Researcher: The target is an unannotated bacterial protein, possibly a single domain of a longer chain.
Target sequence: MSSDYNIIKLHEGKVVDDEAISLMQLSRICHLPPAFVVELVDEGILEPDGESASNWRFSFSVVERVKTVARFQHDLDVNLAGAALALELLDRIETLRAQLKQQ
Starting binder, a minibinder: MPEYLEVSERQQKVLDEYKANPDKYTLEEVKEKLKKIGEEVKEKYEVKDERDLRIMARLNEFYIEMAEEYSEEYEAEKAARQ

Predicted complex (target, then binder):
């Protein structure tokens, strides 16, 4: 079956692949339950490729983003929507800084 | 503890037990157990919030698909040993 072939090829991808890790891999790396990762996707904080949670592919670069959200909730006692807003503002700041450097 | 965290924890234990003892359970038994956990938690806490229900549904989908993927891999490995 073609879906099995695609799954097998993804499994042969190594953790050293720059761009793709699974929900379970992200959960293990960040030491957070899969339910938290699902929350982040539901809130729009993470936007993986793939149509279902079992087939989601995350960029490895999101690991630091997940850790930052978890820290915001713990250290600042904000809900997930507040953490999402903070991340959005930080992203915008970096965009503006990059634009200024190009002047 | 948010209700979907209890779902996630209990469903993970079911998947782990299945992977440790693949011949002890049928895939259908595992899937039924995973579904029942979601239903029990939903009923126990009278979960009505649409966000929570959506997260619980995605968790159930995730764990059922993980069990299906494992079953397929196990049966393929078992057949390859012939």
Structures and binding effects alike are computed here, so read them as model predictions and not as experimental findings. The first trial is R58A. Arg58 sits in the binder's helix 3 and packs on the target's Val38 and Trp56. What does the shorter side chain do?

Modeller: R58A is disfavored by the calculation, so the starting design remains the running best. Ala58 still packs on target Val38 but no longer reaches Trp56. Nearby, Arg51 trades its salt bridge with target Glu39 for one with Asp42, and Ser8 loses its packing on Ala35. The likely reason is size: alanine is too short to cover the tryptophan.

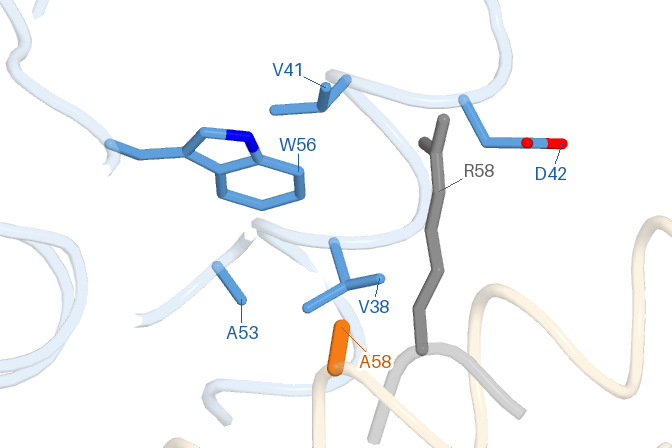
Close-up of R58A, with the old side chain gray, the new one orange and target residues Val38, Val41, Asp42, Ala53 and Trp56 blue. These views use one predicted model apiece and draw its polar contacts as dashes; a bond that most other predictions lack is treated as absent in the text.

Researcher: Next is R51A, also in helix 3. Arg51 forms salt bridges with target Glu39 and Glu43. Does the interface need that charge?

Modeller: It seems to. R51A is predicted to be very harmful, and the running best is unchanged. The model no longer settles on a trustworthy placement for the binder, so there are no new contacts to read. Alanine carries no charge to answer the target's acidic residues, which probably explains the loss.

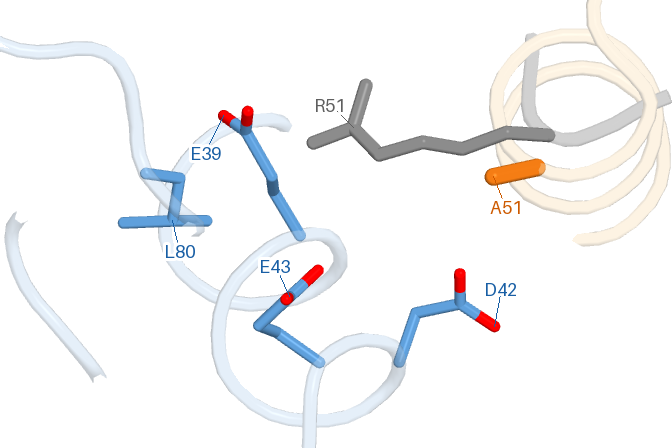
Close-up of R51A beside target residues Glu39, Asp42, Glu43 and Leu80.

Researcher: Now M66E. Met66 lies further along helix 3 and packs on target Ser54. What happens when a greasy side chain becomes an acidic one?

Modeller: Predicted binding is stronger, and M66E becomes the running best. Glu66 itself makes only slight contact with Ser54. Elsewhere, binder Ser8 gains an H-bond to the backbone of target Ala35, while Arg51 keeps its bridge to Glu39 but loses the one to Glu43. A polar side chain may simply suit the neighborhood of a serine better, though the contacts don't fully explain the gain.

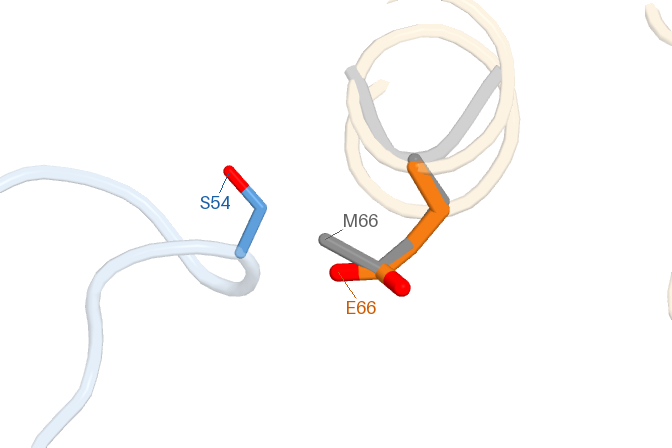
Close-up of M66E beside target residue Ser54.

Researcher: Back to position 51 with R51I. In the running best, Arg51 bridges to target Glu39. Can a bulkier, greasy residue stand in?

Modeller: No, the calculation strongly disfavors R51I, and the M66E design stays in front. Once again no dependable pose emerges. Isoleucine has more bulk than alanine but equally lacks a charge, so the two trials together point to the positive charge as what matters here.

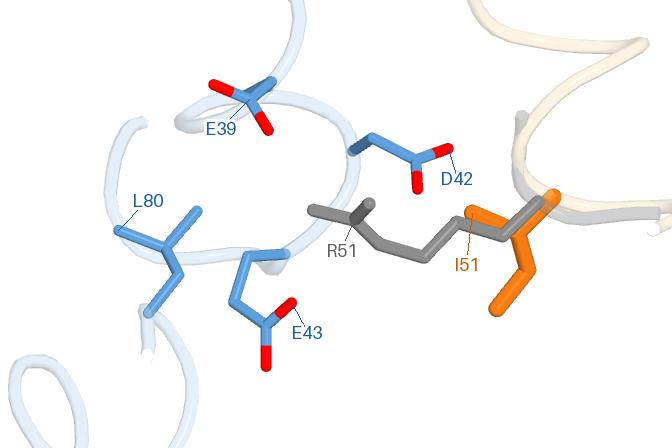
Close-up of R51I laid onto the earlier design's pose, beside target residues Glu39, Asp42, Glu43 and Leu80.

Researcher: This trial pairs two mutations, Q12E and E66A. Gln12, in helix 1, packs on target Met24; Glu66 grazes Ser54. How does the pair fare?

Modeller: Predicted binding is much weaker, so neither mutation is kept. Glu12 now only brushes target Pro34, and Ala66 only brushes Met24. Arg51 loses its bridge to Glu39, and Ile55 its packing there, while Arg58 gains a bridge to Asp42. The lost contacts around Glu39 probably contribute, but the trial can't say which mutation is to blame.

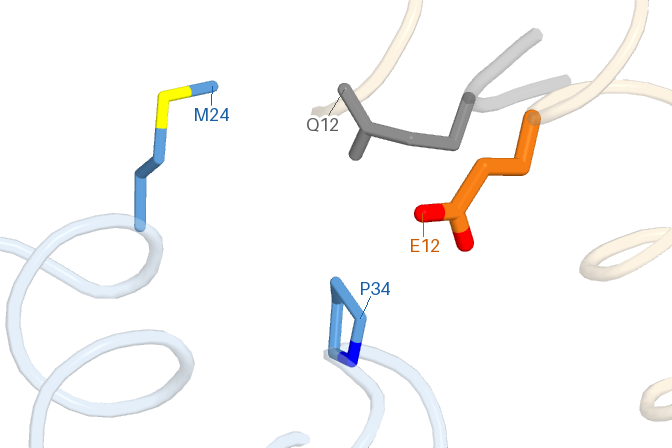
Close-up of Q12E, from the trial that also carries E66A, beside target residues Met24 and Pro34.

Researcher: Another pair, both in helix 3: I55L and E61V. Ile55 packs on target Glu39 and Asp42, and Glu61 lightly touches Ser52. Are these gentle enough to pass?

Modeller: They are predicted to be very harmful together, and the running best holds. The model can't place this variant with confidence. I55L merely reshapes a greasy side chain, whereas E61V removes a charge; either could be responsible, and the contacts don't separate them.

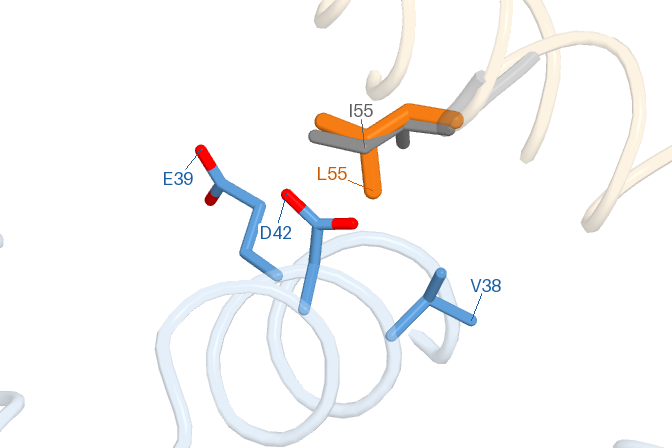
Close-up of I55L, from the trial that also carries E61V, laid onto the earlier design's pose beside target residues Val38, Glu39 and Asp42.

Researcher: Then Y63F with E65D, again in helix 3. Tyr63 sits lightly against target Pro34. Glu65 H-bonds to Ser52 and Ser54 and packs on Ser54. What changes?

Modeller: Very little: the pair is predicted to be harmless, neither a gain nor a loss, and it isn't carried forward. Phe63 packs on Pro34 more fully, while Asp65 keeps its H-bond to Ser54 but gives up the one to Ser52. Both replacements preserve the basic chemistry, aromatic for aromatic and acid for acid, which fits the flat result.

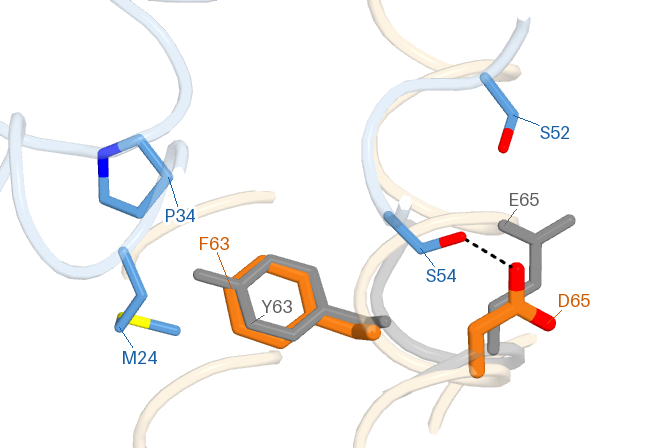
Close-up of E65D and Y63F beside target residues Met24, Pro34, Ser52 and Ser54.

Researcher: F62W comes next. Phe62, in helix 3, packs on target Leu23, Met24, Ala53 and Ser54. Is there room for a larger aromatic ring?

Modeller: Apparently not. F62W is strongly disfavored by the calculation, and the running best stands. No reliable pose is found. Tryptophan is also aromatic but bulkier, so a poor fit among those target residues is the likely cause.

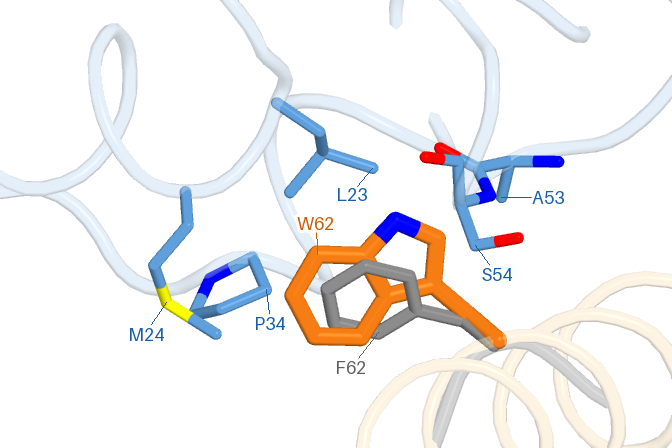
Close-up of F62W laid onto the earlier design's pose, beside target residues Leu23, Met24, Pro34, Ala53 and Ser54.

Researcher: What about F62M together with Y63W? Phe62 has the same contacts as before, and Tyr63 still rests lightly on target Pro34.

Modeller: Much weaker predicted binding again, and nothing is carried forward. The binder's placement is once more uncertain. Methionine lacks the flat ring of phenylalanine, which may matter at 62, but Y63W could share the blame.

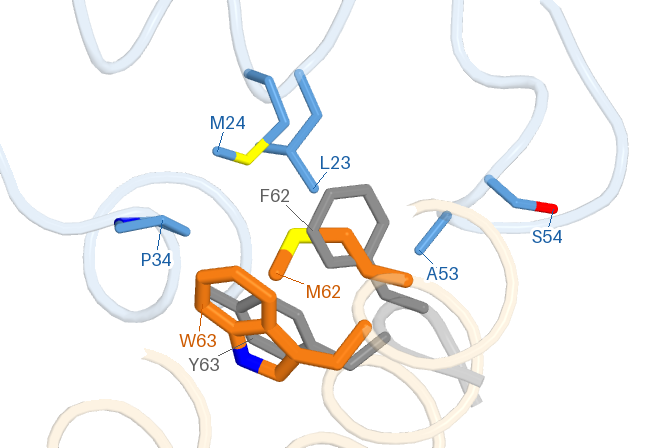
Close-up of F62M and Y63W beside target residues Leu23, Met24, Pro34, Ala53 and Ser54.

Researcher: Moving to helix 1, the trial is Y4R plus S8W. Tyr4 packs on and H-bonds to target Glu39. Ser8 packs on Ala35 and H-bonds to its backbone. Could an arginine pair with that glutamate?

Modeller: The charges would suit each other, yet the pair is predicted to be very harmful, and the running best is kept. The model offers no pose worth reading, so no such pairing can be claimed. Tryptophan is far larger than serine and may not fit beside Ala35, but the two effects can't be pulled apart.

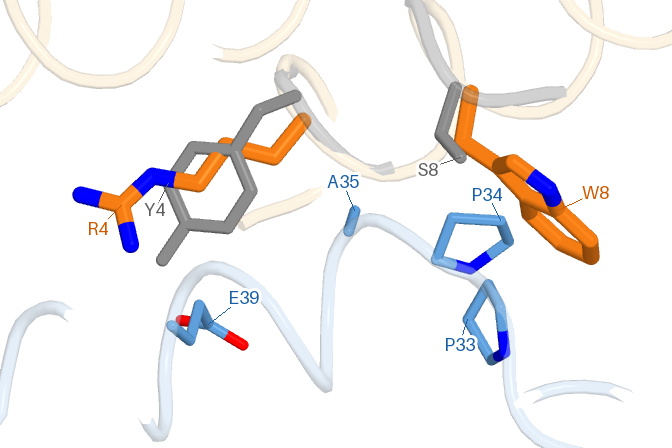
Close-up of S8W and Y4R laid onto the earlier design's pose, beside target residues Pro33, Pro34, Ala35 and Glu39.

Researcher: Still in helix 1, L5Y. Leu5 makes only light contact with target Pro33 and Ala35. What does an aromatic ring with a hydroxyl do there?

Modeller: L5Y is favored by the calculation and joins M66E in the running best. Tyr5 packs on target Pro33, Ala35, Phe36 and Glu39, and H-bonds to Glu39. A larger side chain that is both aromatic and polar can plausibly use the greasy surface and the acid together.

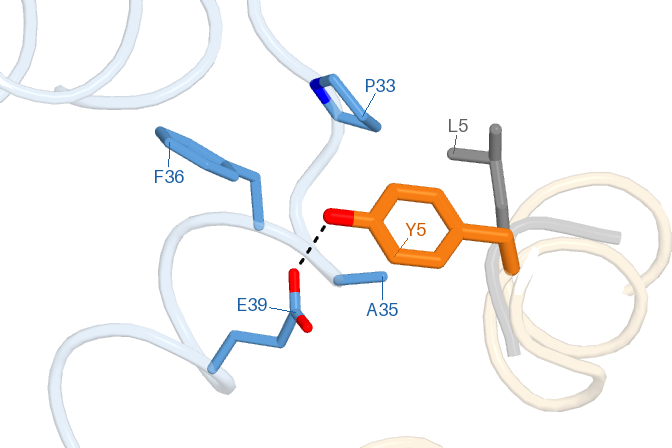
Close-up of L5Y beside target residues Pro33, Ala35, Phe36 and Glu39.

Researcher: Now Y5N with L59N. Tyr5 has the contacts just described, and Leu59, in helix 3, packs on target Ala35 and Val38. Would asparagine serve at both?

Modeller: The prediction is a large loss, so Tyr5 and Leu59 both stay. The complex has no confident placement. Asparagine is smaller than tyrosine and more polar than leucine, so greasy contact is probably lost, though the trial doesn't show which position costs more.

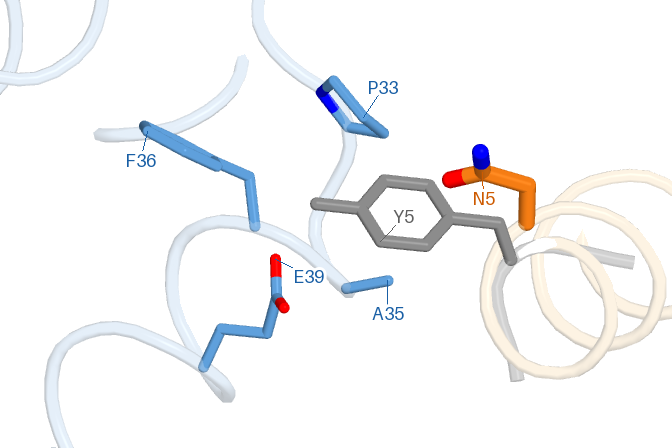
Close-up of Y5N, from the trial that also carries L59N, laid onto the earlier design's pose beside target residues Pro33, Ala35, Phe36 and Glu39.

Researcher: Y63D puts an acid where Tyr63 lightly meets target Pro34. Does such a slight contact matter?

Modeller: More than it looks: Y63D is predicted to be very harmful, and the running best doesn't change. The pose becomes unreliable. A charged, non-aromatic side chain is a poor match for proline, but so light a contact hardly accounts for so large a drop.

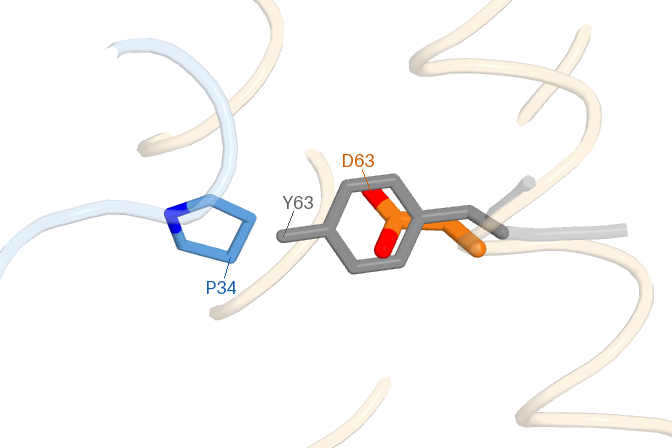
Close-up of Y63D beside target residue Pro34.

Researcher: E66K reverses the charge at 66, where Glu66 now packs on target Met24. Which sign does the model prefer?

Modeller: The negative one. Predicted binding is weaker with E66K, so Glu66 remains. Lys66 only skims Met24. The reduced packing may contribute, but the contacts show no charged target partner that would explain the preference.

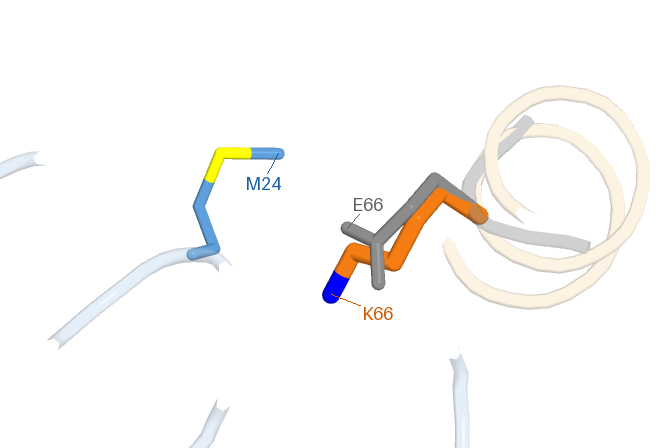
Close-up of E66K beside target residue Met24.

Researcher: And L59R? Leu59 packs on target Ala35 and Val38.

Modeller: The calculation strongly disfavors it, and leucine stays. The model loses its confident pose. Arginine brings a charge to a spot lined by nonpolar side chains, which is the likely problem.

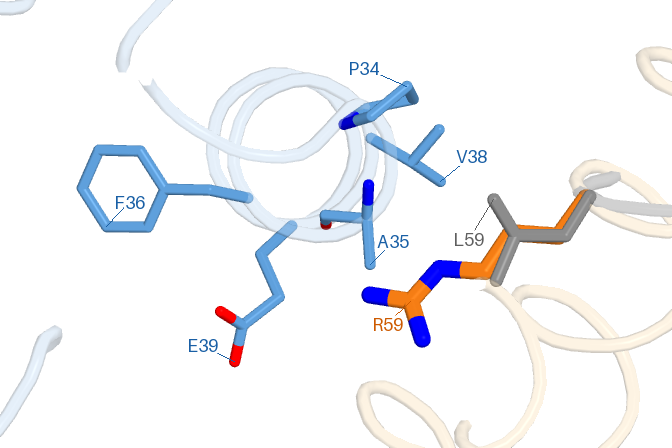
Close-up of L59R laid onto the earlier design's pose, beside target residues Pro34, Ala35, Phe36, Val38 and Glu39.

Researcher: This trial joins S8N in helix 1 to E69K in helix 3. Ser8 packs on target Ala35 and H-bonds to its backbone; Glu69 has no steady target contact. What do the two do?

Modeller: Together they are predicted to be helpful, and both enter the running best. Asn8 keeps Ser8's contacts and adds packing on Pro34. Lys69 H-bonds to target Ser54, including its backbone. In exchange, Tyr5 loses its packing on Phe36 and Arg51 its bridge to Asp42. Longer polar side chains probably reach more of the target, but the credit can't be divided.

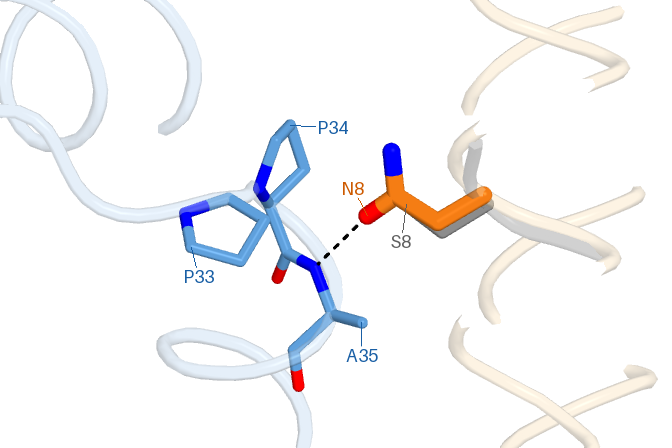
Close-up of S8N, from the trial that also carries E69K, beside target residues Pro33, Pro34 and Ala35.

Researcher: Which design comes out on top, and what does this target want from a binder?

Modeller: The overall best carries L5Y, S8N, M66E and E69K, and its predicted binding is far stronger than the starting design's.
Final binder: MPEYYEVNERQQKVLDEYKANPDKYTLEEVKEKLKKIGEEVKEKYEVKDERDLRIMARLNEFYIEEAEKYSEEYEAEKAARQ

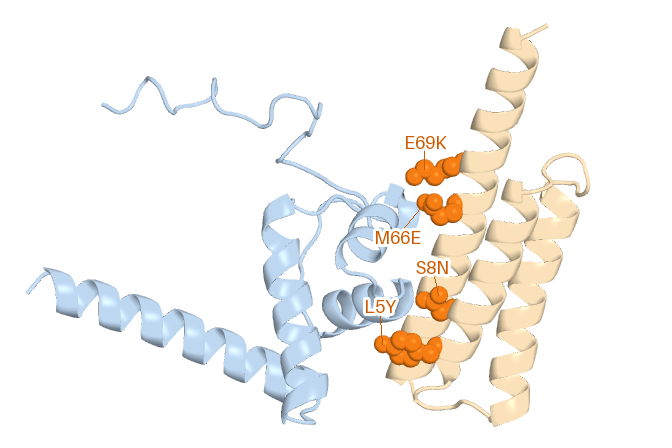
The whole final complex, target pale blue and binder pale orange, with the side chains that differ from the start shown as orange spheres.

Modeller: The predictions favor a positive charge at 51, facing target Glu39; neither alanine nor isoleucine replaces it. Arg58 is better kept long enough to cover Trp56. Position 62 wants phenylalanine, packed among Leu23, Met24, Pro34, Ala53 and Ser54, and tryptophan is a poor substitute. Leu59 should stay greasy against Pro34, Ala35 and Val38, with no charge introduced. At 63, avoid an acid; phenylalanine looks tolerable, though it was tried only alongside E65D.

In helix 1, tyrosine at 5 suits the mix of greasy surface and Glu39. Around Ser54, polar side chains do well: glutamate at 66 is preferred to methionine or lysine, and lysine at 69 looks promising. That last point, like asparagine at 8, rests on a paired trial. So do the warnings about changing Tyr4, Gln12, Ile55 and Glu61, which are best treated as cautions until each mutation is tried alone.